# A nanobody against a glutaredoxin-like protein

The target, a glutaredoxin-like protein from unclassified Caudoviricetes: MENTDNRYTLWTKEIGFCPKCMMAKQVLEANGVEFVERAIDSEENLAHLETFKSIGISSAPIITKGVTTDRLEVVSTGFEPDILAKL

The starting nanobody: QVQLVESGGGLVQAGGSLRLSCAASGSTSSIIFMGWYRQAPGKQREVVATSYYTGMTYYADSVKGRFTISRDNDKNTVDLQMNNLKPEDTADYYCRAEDEYSTFENDGYWGQGTQVTVSS

The predicted pose of the binder on its target:
């Protein structure tokens, strides 16, 4: 079992409405999953958004694993409740 | 190519109840979220409640315990039972549907709205 700082980040969109984001957050909280939330469409995160788009990710939310200084592992995109339930 | 039609709005005294209904037609097989949003005069539109097609629900904190969303996937309808209404619930209420193909940059489908007025 790897014992690293495996913090999840939930990347949400703040502009407009994102029911997938709202529901994903609710599932993570209900399962006691520890995560930080970041707005993928905020100005400070534009580089992250472009990186995600460059690898074919087109919808929020995005869930990544890893610290902000390292390469991020993409765990889930969109709303994938079966994946979220196993975190 | 999804059309949403709301009904059930009106005038009600505080403490009363209303039931809103929304029917979807058109290309409905890919709809995953149906829900209700509201906009009071001079305020931004906000989520009230939304329902995922498997039955999972989300409620804004301001309506928890008072409002209940229910969805019928066979009829492509979503209803909002609003109990113990307060004057601050006065708003235009909008039905919204979102399909599985949504991206960062597209919005869902919206109805034209139904007005709810709660008098004190």
């Amino acid at each position: 079992m790897e014992n690293t700082d495996n913090r999840y980040t939930l990347w949400t969109k703040e502009i407009g409405f994102c029911p997938k984001c709202m529901m994903a957050k609710q599932v993570l909280e209900a399962n006691g999953v520890e995560f930080v939330e970041r707005a993928i469409d905020s100005e400070e995160n534009l580089a992250h958004l472009e990186t995600f788009k460059s690898i074919g990710i087109s919808s929020a939310p995005i869930i990544t694993k890893g610290v902000t200084t390292d390469r991020l592992e993409v765990v889930s995109t969109g709303f994938e409740p079966d994946i979220l339930a196993k975190l | 190519q999804v059309q949403l039609v709301e009904s059930g709005g009106g005038l009600v005294q505080a403490g009363g109840s209303l039931r809103l209904s929304c029917a979807a037609s058109g290309s409905t097989s890919s709809i995953i979220f149906m829900g209700w949003y509201r906009q009071a005069p001079g305020k931004q539109r906000e989520v009230v409640a939304t329902s995922y097609y498997t039955g999972m629900t989300y409620y804004a904190d301001s309506v928890k315990g008072r409002f209940t969303i229910s969805r019928d996937n066979d009829k492509n309808t979503v209803d909002l039972q609003m109990n113990n209404l307060k004057p601050e619930d006065t708003a235009d209420y909008y039905c919204r549907a979102e399909d599985e193909y949504s991206t960062f940059e597209n919005d869902g489908y919206w109805g034209q709205g139904t007005q709810v007025t709660v008098s004190s």

The site combines a helical face of the target (Pro19, Lys20, Met22, Met23, Gln26), neighbouring Phe17 and Phe79, and a pocket between Leu49 and the Ile57–Ala60 loop. All structures and effects here are computed, and none is measured.

Numbering runs sequentially along each chain, without an antibody scheme. Replaced residues are always the binder's, and their contact partners the target's. Each variant is made from and compared with the reference, the best design so far.

## The CDR2 face and the CDR3 pocket

Tyr52 in CDR2 rests against the target's Phe79. Is the Tyr52Phe variant worse at binding than the reference? Yes, it is predicted to be far worse. It has no reliable placement on the target. Only a hydroxyl is removed, and the contacts do not explain why that matters.

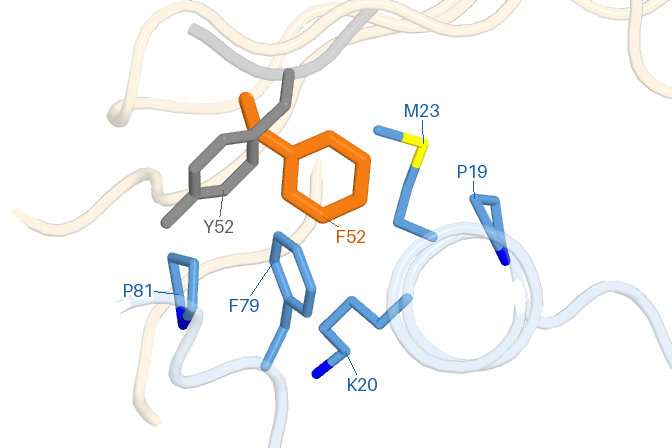
Tyr52Phe near the target's Met23 and Phe79, with the old side chain gray, the new one orange and target residues blue. Here and below, any dashes link polar atoms that lie close in one sampled model; the text goes by what most predictions agree on, which may be fewer bonds.

Tyr58 in CDR2 lies across Met22 and Met23. Does Tyr58Arg favour binding or disfavour it? The prediction strongly disfavours it, and the binding arrangement becomes uncertain. A flexible, charged side chain probably covers these methionines poorly.

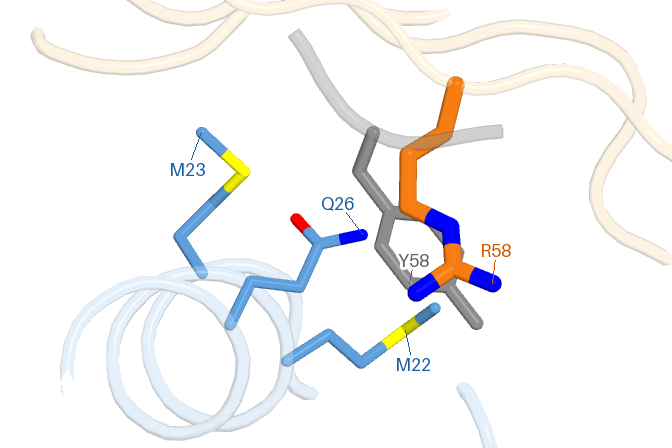
Tyr58Arg with the target's Met22, Met23 and Gln26.

Phe104 in CDR3 sits among Ile40, Leu49, Lys53, Ile57, Ser58, Ser59, Ala60 and Ile62, with a backbone-to-backbone hydrogen bond to Ser58. Does Phe104His improve complementarity? No, predicted binding worsens sharply, with no dependable pose. Histidine's ring is probably too polar for this largely hydrophobic pocket.

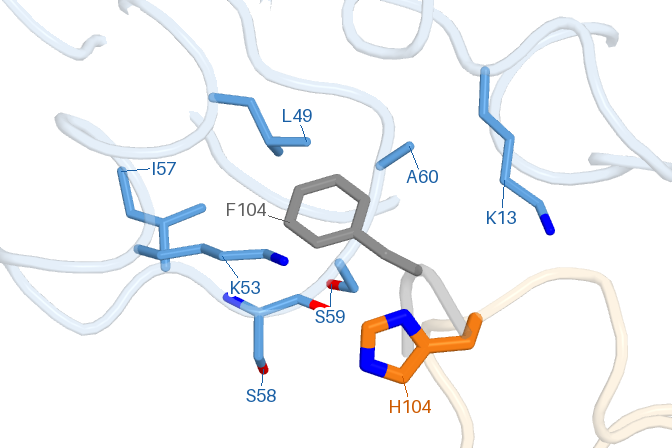
Phe104His laid onto the reference pose, near the target's Leu49, Lys53 and Ile57.

Does Tyr52Asp, replacing the ring beside Phe79, loosen the binder's hold? Yes, the predicted hold is greatly reduced, and the complex cannot be modelled with confidence. A short carboxylate probably makes a poor neighbour for a nonpolar ring.

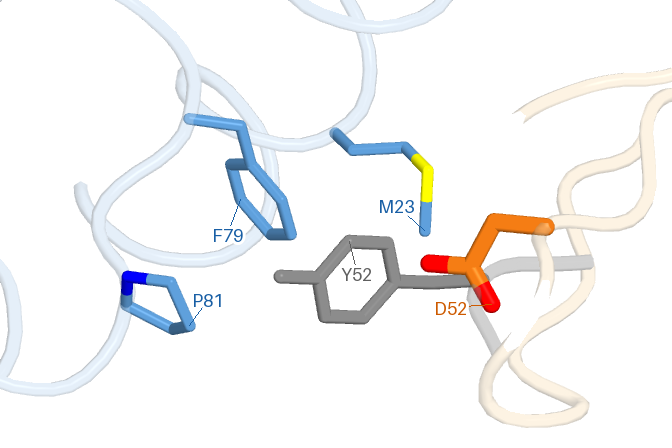
Tyr52Asp with the target's Met23, Phe79 and Pro81.

## CDR3 beside Lys20, Lys53 and Phe17

Ser102 hydrogen-bonds to the target's Lys20. Is Ser102Thr favourable or unfavourable for binding? Unfavourable, by prediction. Threonine only grazes Lys20 and Ser59, the hydrogen bond disappears, and the binder's Phe104 loses touch with Ile57. The added methyl may shift the loop.

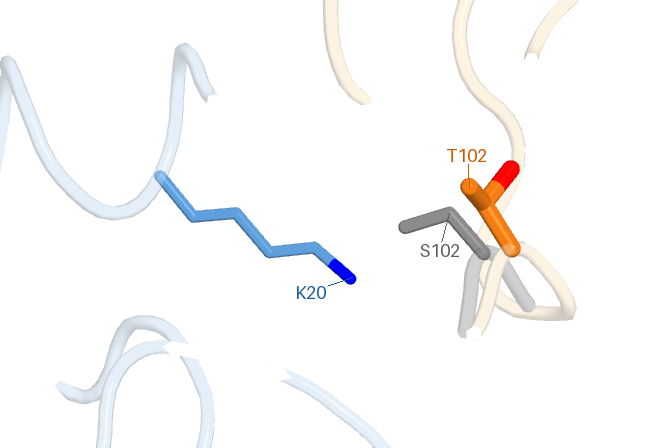
Ser102Thr beside the target's Lys20.

Glu105 forms a salt bridge with Lys53. Does Glu105Arg hurt binding? Yes, it is predicted to hurt badly, leaving no trustworthy pose. The likely cause is that an attracting pair becomes two positive charges.

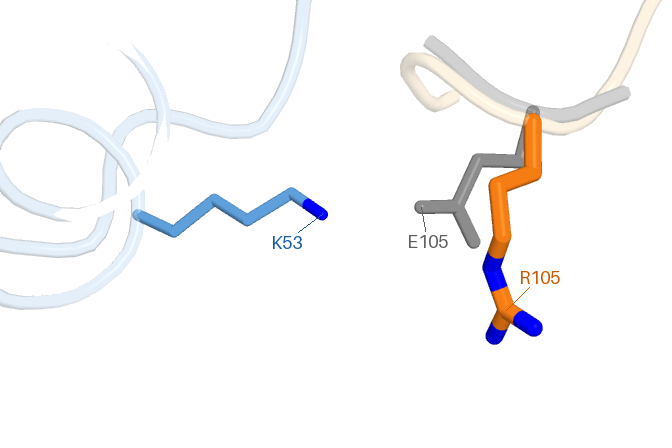
Glu105Arg beside the target's Lys53.

Arg96, at the base of CDR3, only brushes Phe17 and Pro19. Is the Arg96Lys variant a poorer binder? Yes, it is expected to be. Lysine gains a hydrogen bond to the backbone of Phe17, so the contacts do not account for the loss.

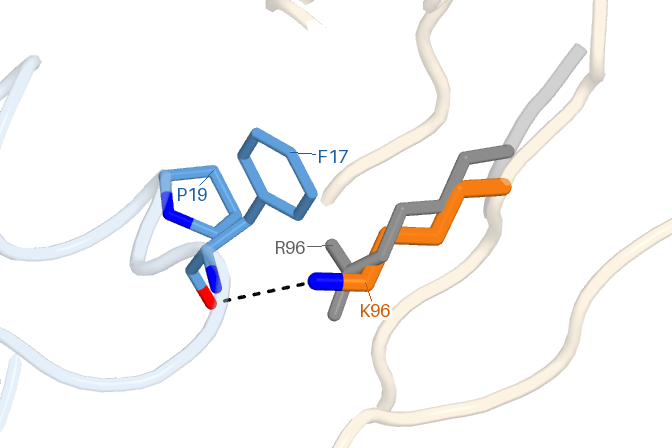
Arg96Lys with the target's Phe17 and Pro19.

## Around the target's Phe79

Phe33 in CDR1 nestles among Pro19, Lys20, Met23 and Phe79. Does Phe33Gln favour or disfavour binding? It heavily disfavours predicted binding, and no clear pose emerges. A polar amide probably cannot replace the ring in this mostly nonpolar patch.

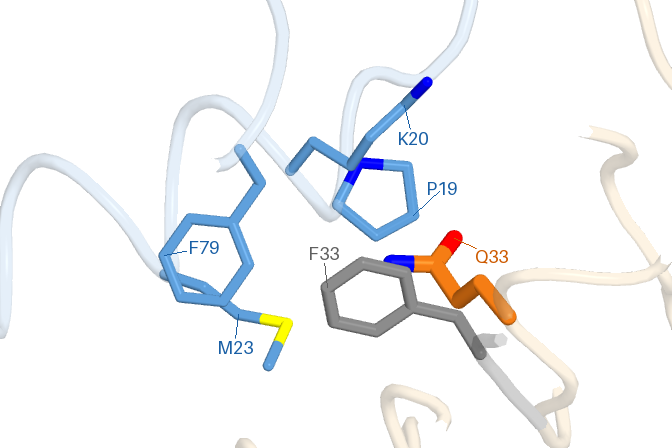
Phe33Gln with the target's Pro19, Lys20, Met23 and Phe79.

Does Tyr52Gln improve the fit where tyrosine meets Phe79? No, computed binding is much worse, and the binder's position is uncertain. Glutamine can hydrogen-bond, but may lack the necessary shape.

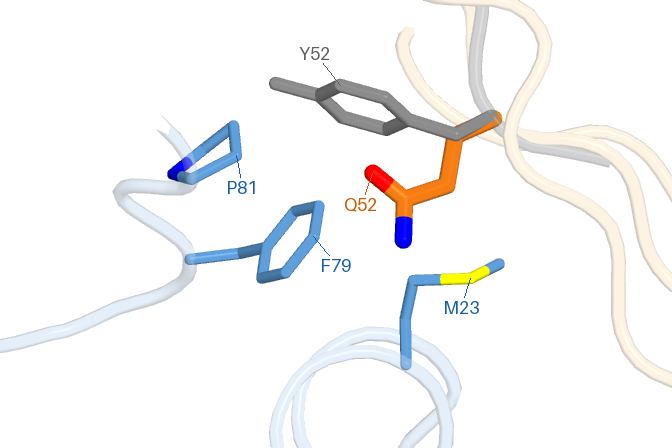
Tyr52Gln laid onto the reference pose, near the target's Met23, Phe79 and Pro81.

Arginine can stack against aromatic rings. Does Tyr52Arg weaken the hold at the same Phe79 contact? Yes, the modelled hold weakens greatly, without a credible pose. Its charge may be unwelcome, particularly with the target's Lys20 nearby.

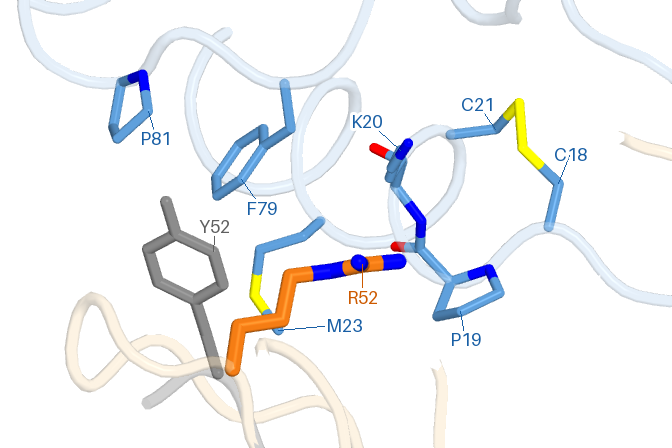
Tyr52Arg laid onto the reference pose, near the target's Lys20, Met23 and Phe79.

## The Lys13 edge and the methionine patch

Asn106 in CDR3 makes only glancing contact with Lys13. Is Asn106Asp favourable or unfavourable? It is predicted to be favourable, and this variant becomes the reference. The contact stays marginal and no salt bridge appears, though longer-range attraction to the lysine may contribute.

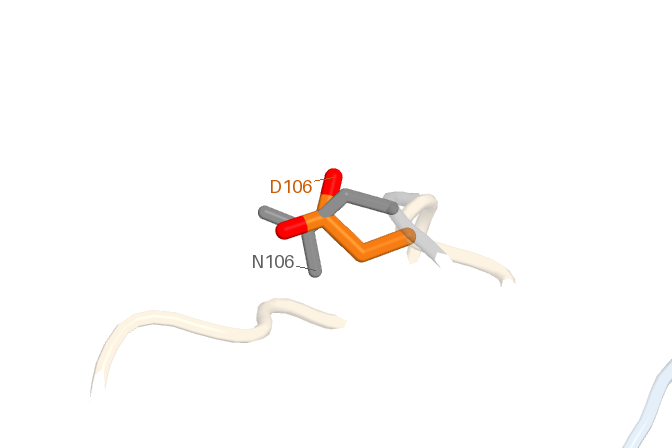
Asn106Asp, with no target residue close enough to be drawn.

Thr50 in CDR2 scarcely reaches Pro19 and Met23. Does Thr50Phe hurt binding? No, it helps predicted binding, and the new reference carries it together with Asn106Asp. The ring presses against Pro19, Met22 and Met23, probably filling hydrophobic space that threonine leaves open. The binder's Glu100 and Ser102 also gain backbone hydrogen bonds to Lys20.

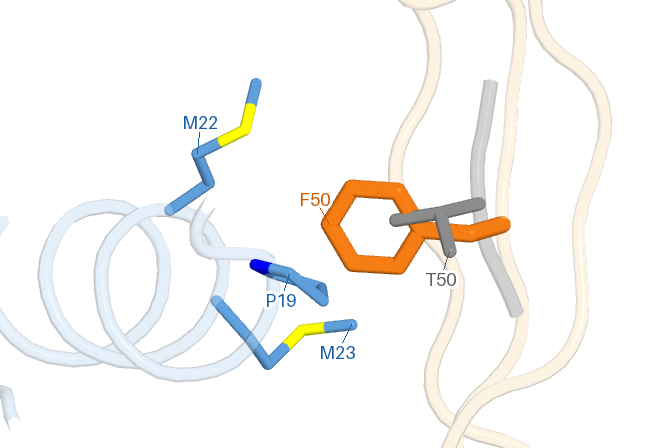
Thr50Phe with the target's Pro19, Met22 and Met23.

## The Ser58 pocket and the Phe79 contact

Phe104 still fills the pocket reaching to Ile40, Leu49 and Ile62. Is the Phe104Pro variant worse at binding? Yes, it is predicted to be worse. Proline touches Lys13, Ser58, Ser59 and Ala60 and makes a backbone hydrogen bond to Lys13, but loses the wider hydrophobic contacts and the Ser58 bond. The binder's Glu100 and Ser102 lose hydrogen bonds to Lys20, and Ser102 its bond to Ser59. Proline is small and has no backbone NH, so it probably both underfills the pocket and reshapes the loop.

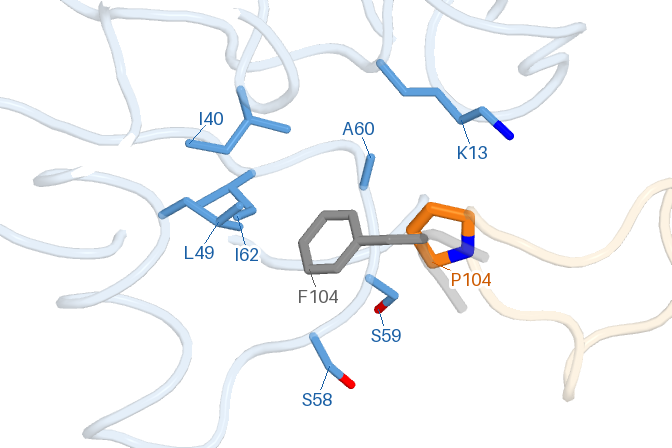
Phe104Pro with the target's Lys13, Ile40, Leu49, Ser58 and Ile62.

Does Phe104Asn, in that same pocket, favour or disfavour binding? The model strongly disfavours it. Asparagine merely skims Lys13, and contacts vanish elsewhere: the binder's Ile32 with Lys20, Arg45 with Phe17 and Met56 with Met23. This suggests that the phenylalanine anchors the whole nanobody.

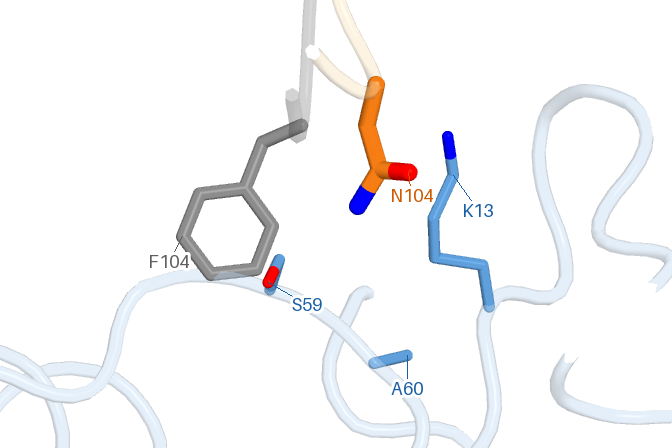
Phe104Asn with the reference binder laid onto the new pose, near the target's Lys13, Ser59 and Ala60.

Does Tyr52Ser improve complementarity where tyrosine leans on Phe79? No, predicted binding worsens greatly. Serine still touches Phe79, as the binder's Ile32 and Tyr53 now do, and its Glu98 gains packing with Lys20, while its Phe104 loses Ile57. These contacts do not readily explain so large a drop, but a hydroxyl alone seems insufficient.

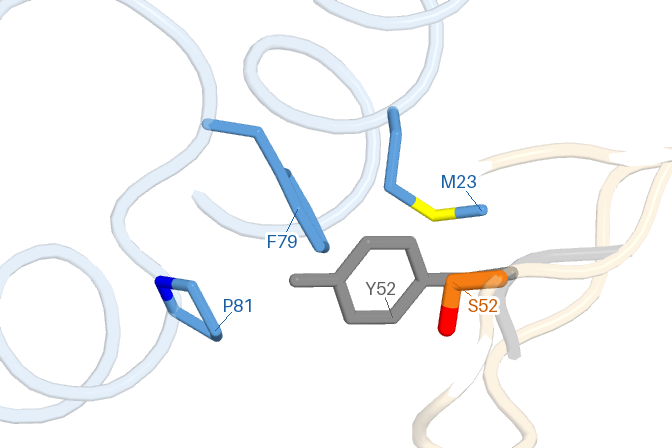
Tyr52Ser with the target's Met23, Phe79 and Pro81.

Thr103 in CDR3 lies against Ser58. Does Thr103Glu reduce the binder's hold? No, the predicted hold is about the same, and the reference keeps threonine. Glutamate maintains the Ser58 contact, perhaps with its charge facing solvent.

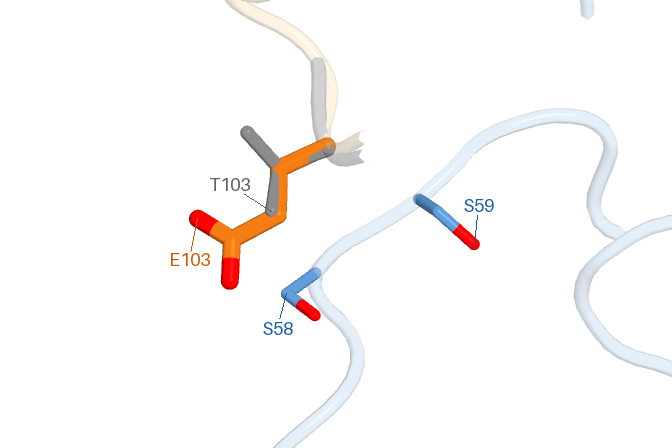
Thr103Glu with the target's Ser58 and Ser59.

## Across Phe79, Phe17 and Pro19

Is Tyr52Pro, which removes the aromatic partner of Phe79, favourable or unfavourable? Very unfavourable in the prediction, with no settled pose. Proline lacks tyrosine's reach and may also distort CDR2.

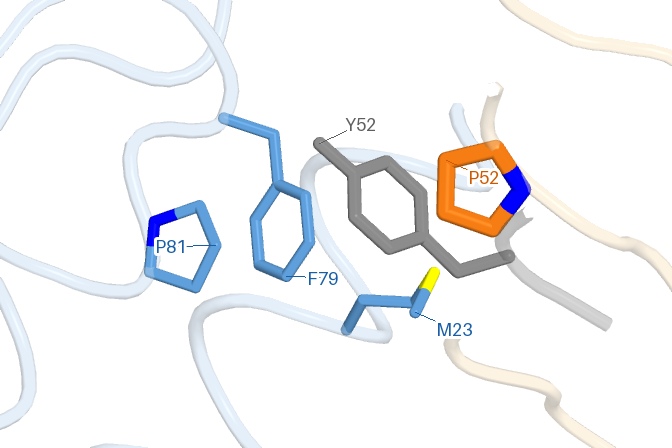
Tyr52Pro with the target's Met23, Phe79 and Pro81.

Arg96 still lightly touches Phe17 and Pro19. Does Arg96Lys hurt binding now that Phe50 and Asp106 are present? Yes, it again lowers predicted binding, despite the same new bond to the Phe17 backbone. Arginine may support the binder's own loop, though the interface contacts cannot show this.

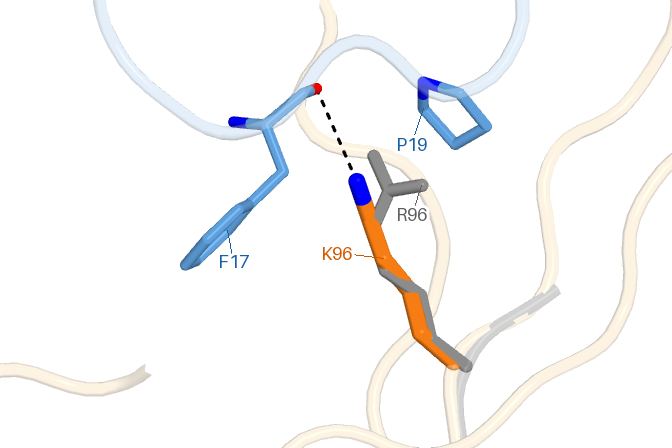
Arg96Lys beside the target's Phe17 and Pro19.

Phe33 remains surrounded by Pro19, Lys20, Met23 and Phe79. Is the Phe33Tyr variant worse at binding? Yes, far worse by prediction, and it cannot be placed reliably. As with glutamine, the patch seems to resist a polar group, and the hydroxyl may also crowd it.

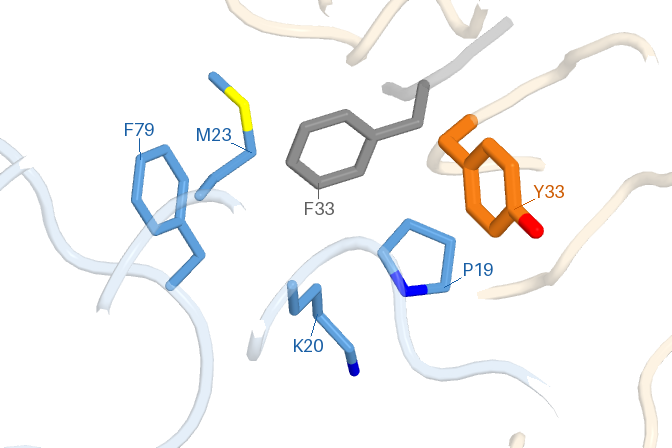
Phe33Tyr with the target's Pro19, Lys20, Met23 and Phe79.

## What the target wants

The best design carries Thr50Phe and Asn106Asp. It is predicted to bind far better than the starting nanobody, with a confidently modelled interface.

Its sequence: QVQLVESGGGLVQAGGSLRLSCAASGSTSSIIFMGWYRQAPGKQREVVAFSYYTGMTYYADSVKGRFTISRDNDKNTVDLQMNNLKPEDTADYYCRAEDEYSTFEDDGYWGQGTQVTVSS

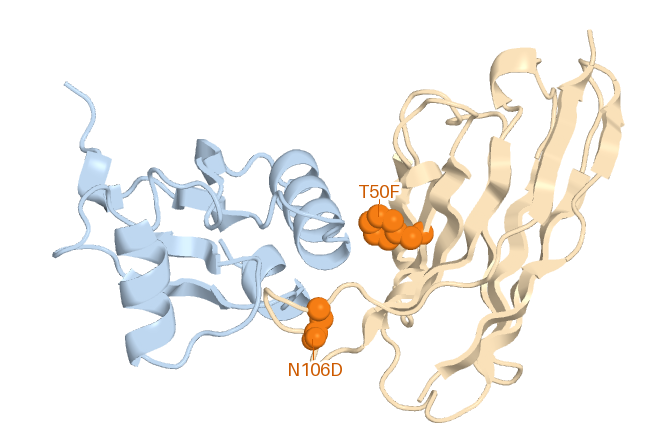
The whole final complex, with the target pale blue, the binder pale orange and the side chains that differ from the start as orange spheres.

The predictions favour aromatic side chains on the target's hydrophobic surfaces: binder Phe33 and Phe50 around Pro19 and Met23, Tyr58 on Met22, Tyr52 against Phe79, and Phe104 in the pocket beside Ser58. The exact ring matters, since exchanging phenylalanine and tyrosine at either 33 or 52 is predicted to be very costly. The binder's Tyr37, Arg45 and Trp110 cover Phe17, but remain untested.

Near the target's lysines, the predictions favour binder Ser102 for hydrogen bonding to Lys20, Glu105 opposite Lys53 and Asp106 near Lys13. They prefer arginine to lysine at 96 and accept threonine or glutamate at 103. They argue against polar or smaller substitutes for the key rings, branching at 102 and a positive charge at 105.